Side-chain substitutions in a minibinder directed at RsbW

The target is the serine-protein kinase RsbW from Actinomycetota.

Target sequence: MATGEVRLEVPAAPEFLRISRIMAAGVASRVGFTLDEVEDLRIAIDEVCFSLVGARGRTGTISLRYLLEDHQLSVEGTGRFSDGLGNEPVVSALSNQILAAVVDECELSAGAEGPQFRLVKRHRSA

Starting binder sequence: MDERDRIKVYYLLRKLRKRVKEHGNSKLEEILDKLEEAAEKIDFDDDEAFQALVEALDAFRELFFKIIQ

This is the structural model for those sequences.
């Protein structure tokens, strides 16, 4: 399908977050991204998930929505954590530079339910 | 260990190189050559050297985006 939505919910642990990167690659390939653009998206997903859960993971889940469109893919993520460590995404200066280089839009915020991200990747050759 | 940061720096350099080549500016490519040389020579465990490299990369990225607007 040229348009659609895929939802994924996984535990907020490193071994399960690998599924979110694999899903992003699969969905991006279906939308027609080049291999280089798929790699960019995988890197972006890794950076934003890390900003929500950190290196060790957190107690809880991450819910992701992959929004497929003809010339772009949007990915939204929300963490729901029970560890009391707060809802502020943690992003380094280097991670911000990576995100700015690999996706077209990226937003990170502290939501009421937990830390959140939204990213958009568009076809550059279109 | 700084392995994750090293991988990110090289990935950022690769993406910047691709964008500069697509734009076609040899002077920007020369600056990028110097940044790549610096990345190869610095000790990523040296926090001051690493932060200086990150700042230089950010300054280059800002310059490049201003030029292509």
């Amino acid at each position: 399908m040229a348009t659609g939505e895929v939802r994924l919910e996984v535990p907020a642990a490193p071994e399960f977050l690998r599924i979110s990167r694999i899903m992003a690659a699969g969905v991006a390939s279906r939308v027609g991204f080049t291999l280089d653009e798929v790699e960019d998206l995988r890197i972006a997903i890794d950076e934003v998930c890390f900003s929500l859960v950190g290196a060790r993971g957190r107690t809880g889940t991450i819910s992701l929505r992959y929004l497929l469109e003809d010339h772009q893919l949007s990915v939204e993520g929300t963490g729901r954590f029970s560890d009391g460590l707060g809802n502020e995404p943690v992003v380094s200066a280097l991670s911000n530079q990576i995100l700015a280089a690999v996706v077209d839009e990226c937003e990170l915020s502290a939501g009421a339910e937990g830390p959140q991200f939204r990213l958009v990747k568009r076809h550059r050759s279109a | 260990m700084d392995e994750r940061d090293r991988i990110k720096v090289y990935y950022l350099l690769r993406k910047l190189r691709k964008r500069v080549k697509e734009h076609g500016n040899s002077k920007l490519e020369e600056i990028l050559d110097k940044l790549e040389e610096a990345a190869e020579k610095i000790d990523f465990d040296d926090d001051e050297a690493f932060q200086a490299l990150v700042e230089a990369l950010d300054a280059f990225r800002e310059l490049f985006f201003k030029i292509i607007q």

All structures and outcomes described here are model predictions, not experimental results.

The first mutant has arginine in place of Lys8, in helix 1 of a starting binder that cannot be reliably placed on the target. Applied to that sequence, the substitution is predicted to favor binding. Arg8 forms a salt bridge with target Glu47, hydrogen-bonds to Ser95 and lies against Leu94 and Ile98, its broad guanidinium group probably linking polar partners more readily than lysine can. This mutant becomes the parent sequence, the best design so far and the basis for further substitutions.

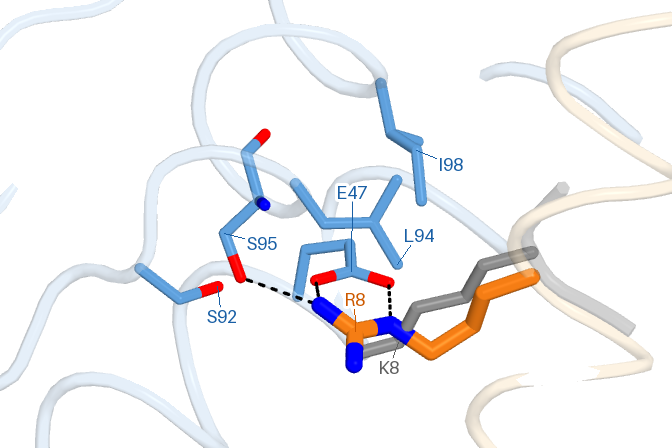
Arginine in place of Lys8 near target Glu47, Leu94, Ser95 and Ile98, with the old side chain gray, the new one orange and target residues blue. Only one of the repeated predictions is pictured each time, with dashes for its possible hydrogen bonds; the text goes by what most predictions agree on, which may be fewer bonds.

In helix 3, proline is put in place of Leu57, which only grazes target Gln97. The binder carrying it is predicted to fall far short of the parent sequence. No reliable binding arrangement emerges, possibly because proline, lacking a backbone amide hydrogen, distorts the helix at this point.

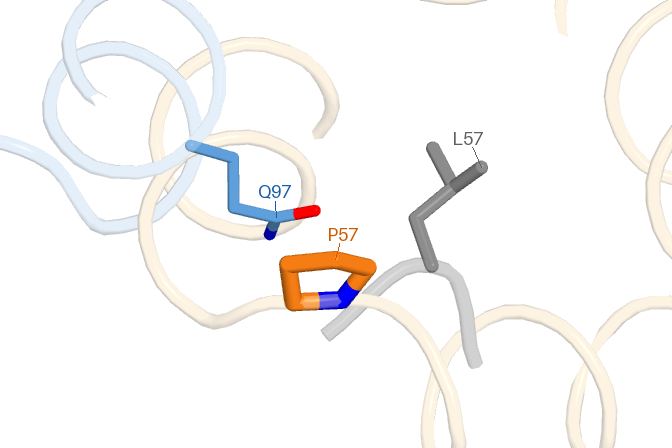
Proline in place of Leu57, overlaid on the parent's pose beside target Gln97.

The next mutant has glutamine in place of Val54, a helix 3 residue that rests on target Ala93 and Leu94 and makes a backbone hydrogen bond with Gln97. Were the binder to take on this substitution, the expected result would be weaker binding. Its position becomes uncertain, suggesting that a longer, polar side chain suits this nonpolar patch poorly.

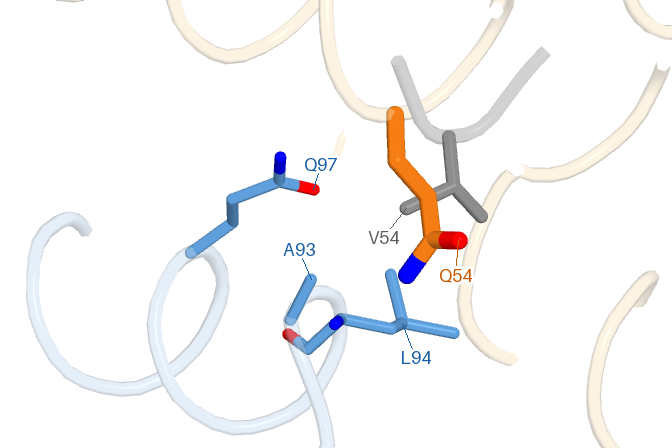
Glutamine in place of Val54, with target Ala93, Leu94 and Gln97.

Isoleucine in place of Arg4 alters a helix 1 residue that pairs with target Asp46 and leans on target Phe50. The computed effect on binding is negative. The complex is no longer well defined, and a likely cause is that isoleucine cannot form the salt bridge.

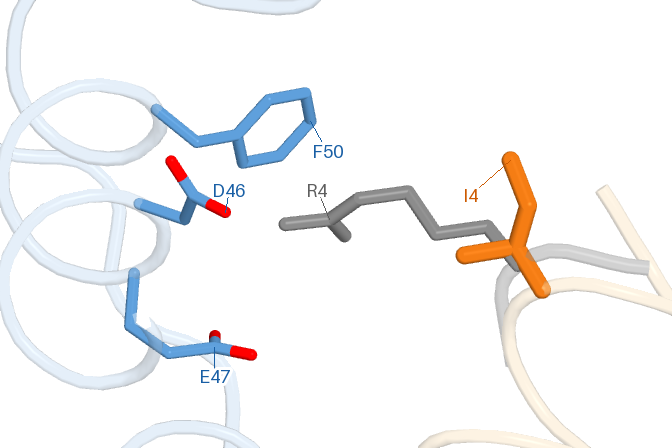
Isoleucine in place of Arg4, with target Asp46, Glu47 and Phe50.

Tyrosine in place of Val54 revisits the contact with target Ala93, Leu94 and Gln97. This substitution is predicted to be unfavorable for binding. The binder again lacks a dependable placement, and the glutamine and tyrosine mutants together suggest a site suited to a compact, nonpolar side chain.

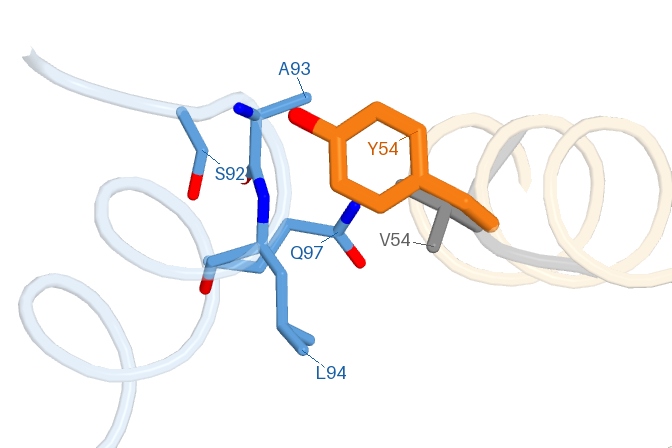
Tyrosine in place of Val54, overlaid on the parent's pose near target Ala93, Leu94 and Gln97.

Another mutant has arginine in place of Tyr11, which extends from helix 1 to lie against target Glu39 and Ile43 and hydrogen-bond to Asp40. Applied to the parent sequence, it strongly disfavors predicted binding. No contacts can be assigned with confidence; a positive charge, even among acidic neighbors, apparently cannot replace the ring and its hydroxyl.

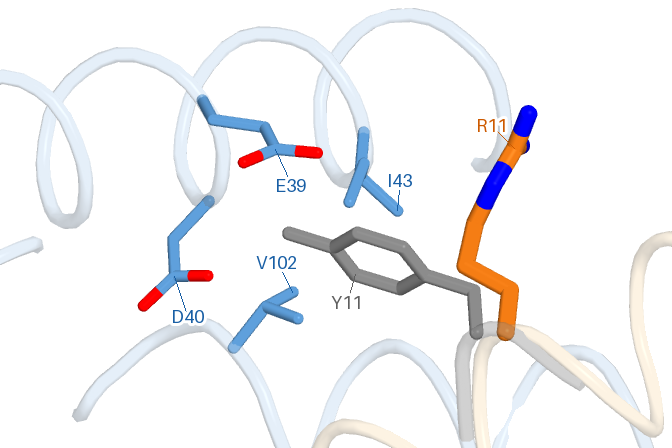
Arginine in place of Tyr11, with target Glu39, Asp40, Ile43 and Val102.

Farther along helix 1, glutamine is put in place of Lys18, the salt-bridge partner of target Asp36. This binder outperforms the parent sequence in modelled binding, and Gln18 is carried forward. It merely brushes Asp36, and binder Arg14 also loses its salt bridge with target Glu39, so the contacts do not explain the gain.

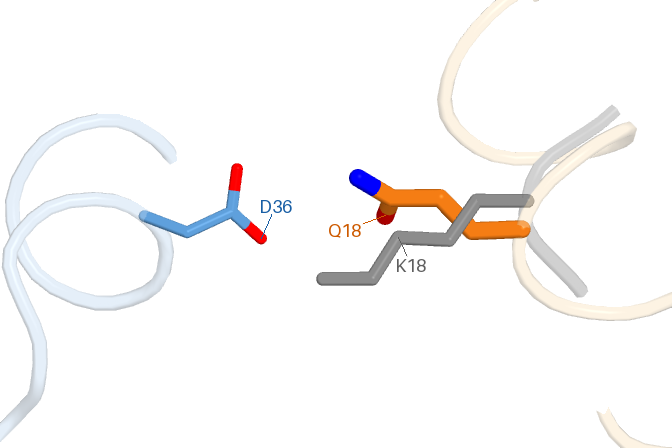
Glutamine in place of Lys18, beside target Asp36.

Alanine in place of Leu12 shortens a helix 1 side chain that sits against target Gln97 and Ile98. Were the binder to adopt it, the predicted result would be a large loss of binding. The mutant has no well-defined position, plausibly because a methyl group leaves much of this surface uncovered.

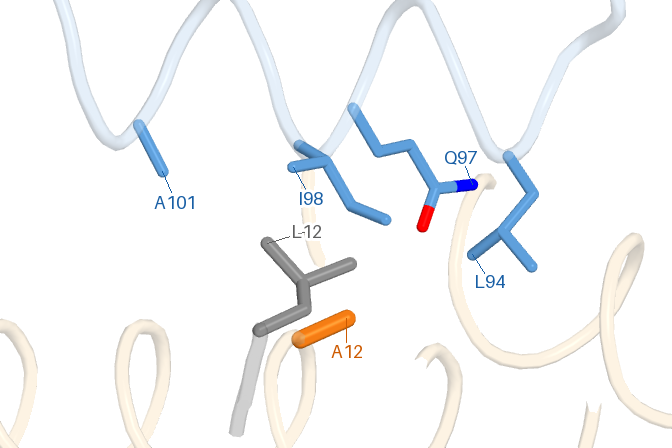
Alanine in place of Leu12, with target Leu94, Gln97, Ile98 and Ala101.

Methionine in place of Leu57 returns to the marginal contact with target Gln97. The effect on predicted binding is positive, and Met57 joins the parent sequence. It lightly touches target Leu94 as well as Gln97. The flexible, nonpolar chain may fit the interface edge better, although such faint contacts are weak evidence.

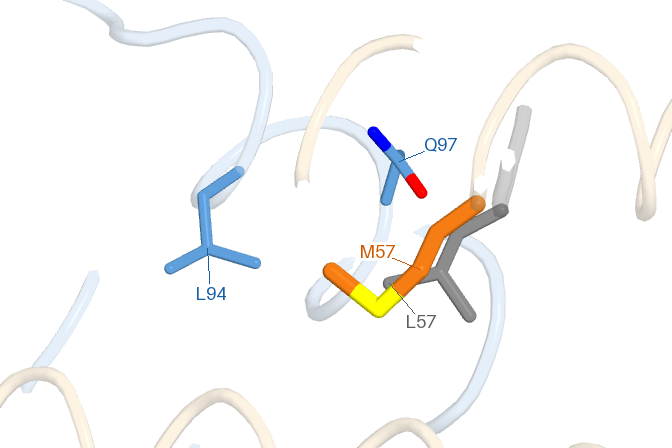
Methionine in place of Leu57, with target Leu94 and Gln97.

Lysine is then put in place of Met57, at that same light contact with target Leu94 and Gln97. The substitution is computed to be highly unfavorable for binding. The binder cannot be placed reliably. Since lysine is also long and flexible, its charge is the likelier problem at a position that accepts leucine and methionine.

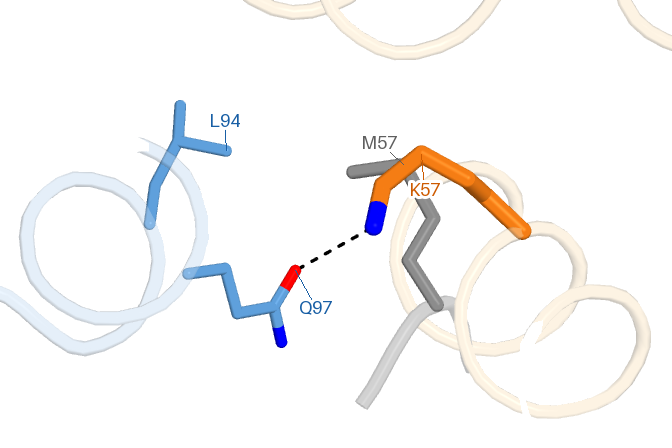
Lysine in place of Met57, with target Leu94 and Gln97.

Alanine in place of Leu12 recurs, now in the parent sequence containing Met57, where the leucine still rests on target Gln97 and Ile98. Applied here, it is predicted to disfavor binding strongly. Ala12 scarcely reaches target Leu94 and Ile98, and binder Asp58 loses its backbone hydrogen bond with target Gln97. A new contact between binder Lys15 and target Ala101 seems insufficient to offset the missing bulk.

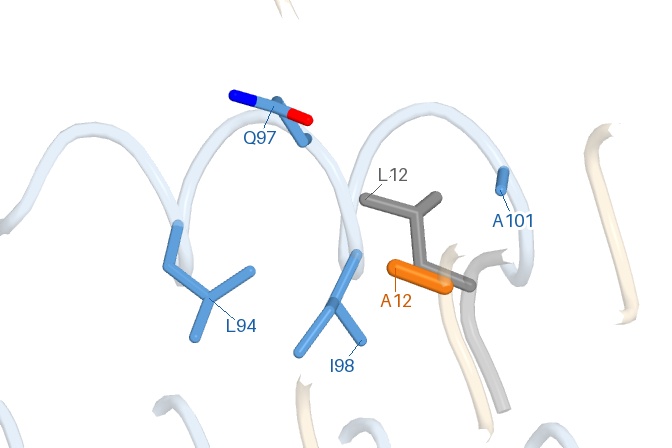
Alanine in place of Leu12 in the Met57 background, with target Leu94, Gln97, Ile98 and Ala101.

A double mutant in helix 1 has histidine in place of Tyr11 and phenylalanine in place of Lys15. The tyrosine contacts target Glu39, Ile43 and Val102 and hydrogen-bonds to the side chain and backbone of Asp40, while the lysine forms salt bridges with target Asp36 and Asp40. The binder carrying both is expected to bind far less well than the parent sequence. Its placement is uncertain; disrupted bonding around Asp40 is a plausible cause, but neither substitution can be singled out.

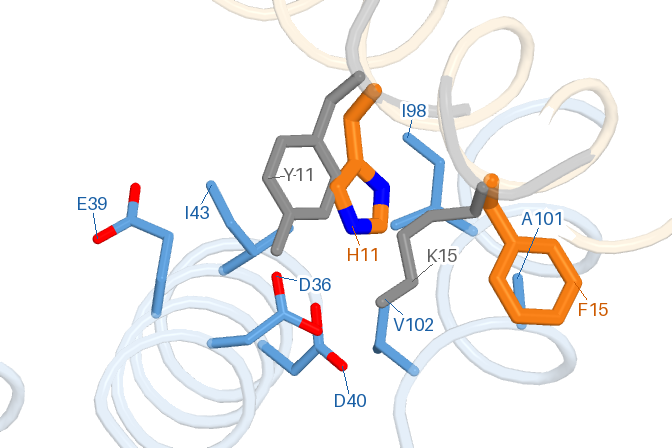
Histidine in place of Tyr11 and phenylalanine in place of Lys15, overlaid on the parent's pose near target Asp36, Glu39, Asp40 and Ile43.

Tyrosine in place of Phe44 comes together with glutamate in place of Asp58. Phe44 lies in a binder loop without lasting target contact, whereas Asp58, in helix 3, lies against target Gln97 and makes a backbone hydrogen bond with it. Taking on both yields an improvement in predicted binding, and both are retained. Tyr44 stays off the target and Glu58 keeps the same interactions, leaving the gain unexplained and attributable only to the pair.

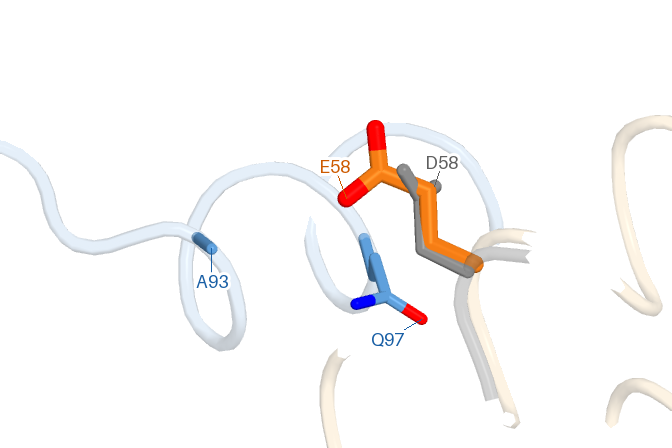
Glutamate in place of Asp58, with target Ala93 and Gln97.

Glutamate in place of Lys27 reverses a charge in helix 2, at a position with no persistent target contact. The modelled effect on binding is about neutral, and the parent sequence keeps Lys27. Glu27 is likewise away from the interface, which probably explains the indifference.

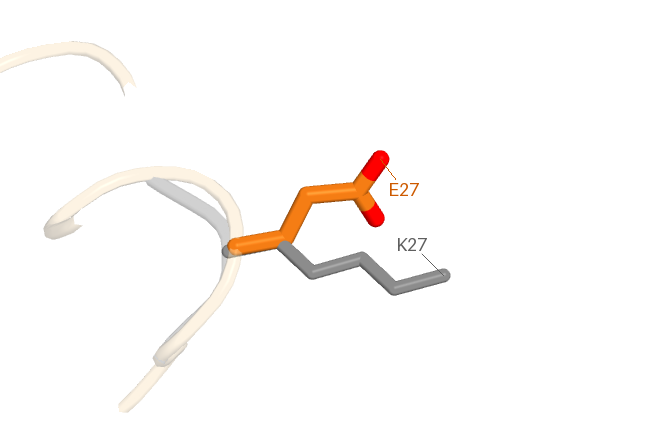
Glutamate in place of Lys27, with no target residue near enough to draw.

Tyrosine in place of Lys15 changes only the residue that pairs with target Asp36 and Asp40. It is predicted to be very unfavorable for binding. No trustworthy complex results, consistent with these carboxylates needing a positive partner that an aromatic ring cannot supply.

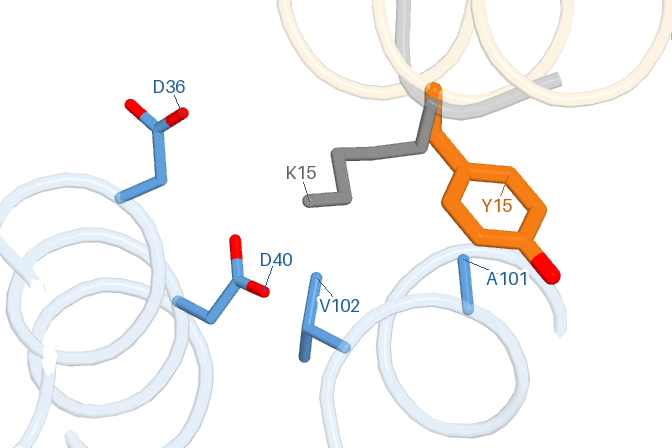
Tyrosine in place of Lys15, with target Asp36, Asp40, Ala101 and Val102.

The next mutant combines tyrosine in place of Arg8 with arginine in place of Gln18. Arg8 engages target Glu47, Leu94, Ser95 and Ile98, while Gln18 just reaches target Asp36. Applied to the parent sequence, the pair strongly disfavors computed binding. The binder's position is unresolved, and loss of the Arg8 interactions is a reasonable suspect, although Arg18 may also contribute.

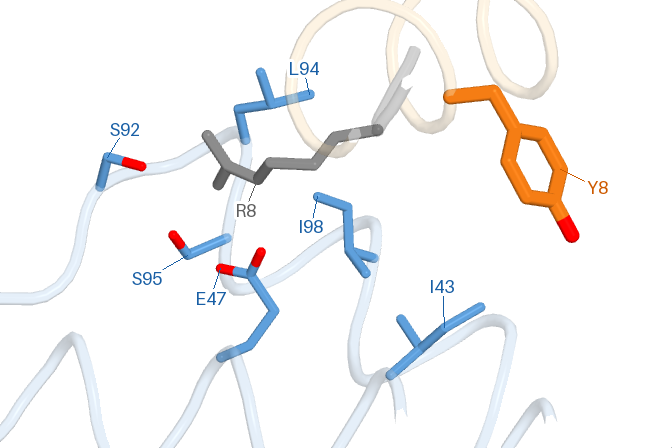
Tyrosine in place of Arg8, near target Ile43, Glu47, Leu94, Ser95 and Ile98.

Arginine in place of Leu12 again alters the contact with target Gln97 and Ile98. This binder is predicted to underperform the parent sequence by a wide margin. It adopts no convincing arrangement, which, alongside the alanine mutants, suggests that the site needs both nonpolar character and roughly the size of leucine.

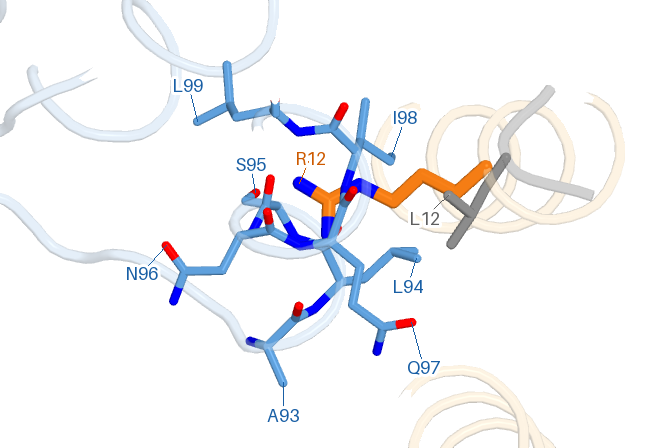
Arginine in place of Leu12, overlaid on the parent's pose beside target residues Ala93 to Leu99.

Proline is put in place of Ala59, a helix 3 residue without sustained target contact. The predicted result is an improvement in binding, and Pro59 is kept. It makes no steady contact itself, but binder Lys15 now meets target Ala101, binder Arg61 meets target Gln97, and binder Glu58 trades its backbone hydrogen bond with Gln97 for a side-chain one. Proline here may adjust the helix so that other residues sit better.

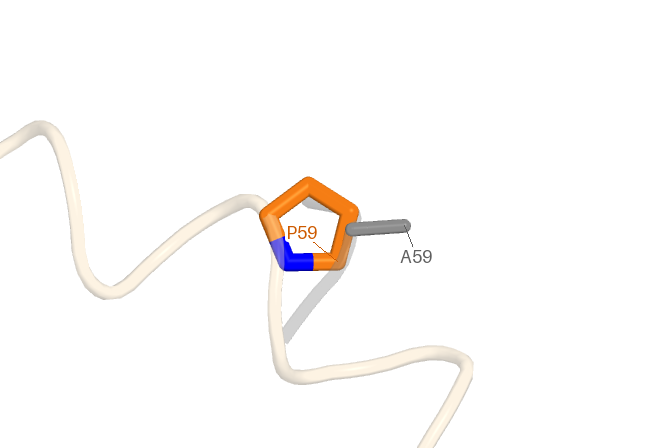
Proline in place of Ala59, with no target residue near enough to draw.

Asparagine in place of Arg8 changes the side chain that pairs with target Glu47, hydrogen-bonds to Ser95 and covers Leu94 and Ile98. The computed effect on binding is strongly negative. Asn8 still touches Leu94 but offers Glu47 only a hydrogen bond, and binder Phe64 loses contact with target Ala101. Binder Arg4 gains a salt bridge with Glu47, and binder Val9 and Tyr11 reach target Leu94 and Ile98, respectively, apparently without making up for the length and charge of Arg8.

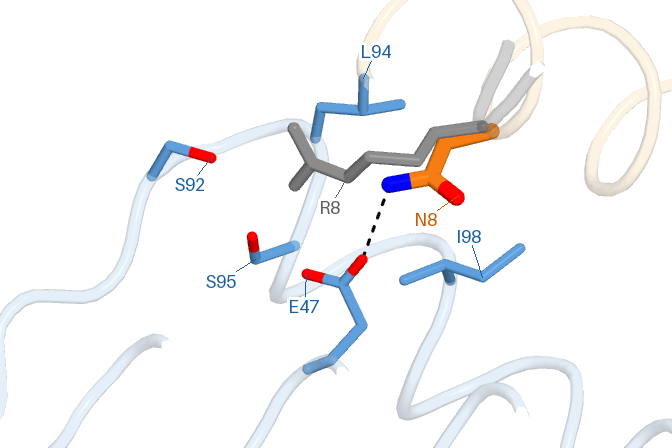
Asparagine in place of Arg8, near target Glu47, Leu94, Ser95 and Ile98.

The best design overall carries Arg8, Gln18, Tyr44, Met57, Glu58 and Pro59. It has a confidently modelled interface and is predicted to bind far better than the starting binder.

Final binder sequence: MDERDRIRVYYLLRKLRQRVKEHGNSKLEEILDKLEEAAEKIDYDDDEAFQALVEAMEPFRELFFKIIQ

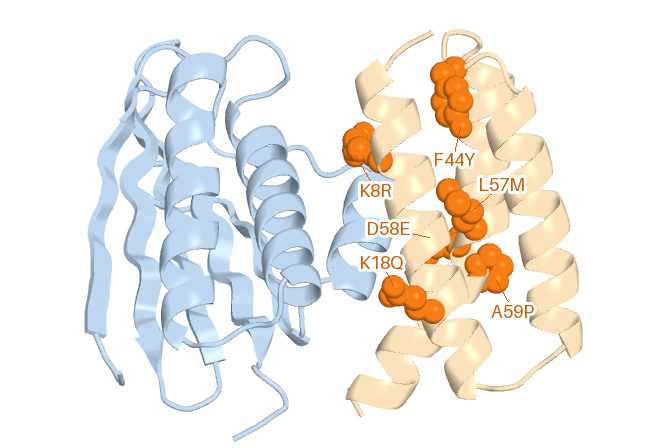
The final complex, with the target pale blue, the binder pale orange and side chains that differ from the start as orange spheres.

The predictions favor a binder whose first helix meets the target's acidic residues with positive charges: Arg4 at Asp46, Arg8 at Glu47, Arg14 at Asp36, and Lys15 at Asp36 and Asp40. Among these, they favor tyrosine at position 11, covering target Ile43 and hydrogen-bonding to Asp40, and leucine at position 12, against target Gln97 and Ile98. Helix 3 covers the target stretch from Ala93 to Ala101, with compact Val54 and nonpolar Met57 preferred among the residues tried. Binder Phe50, Glu58, Arg61 and Phe64 complete this face, though none is varied on its own.

The predictions argue against removing the charge at binder positions 4, 8 or 15, introducing a positive one at 11, 12 or 57, shrinking Leu12 or enlarging Val54. Not every salt bridge needs keeping, as Gln18 shows, and proline depends on its location, being strongly disfavored at position 57 yet favored at 59.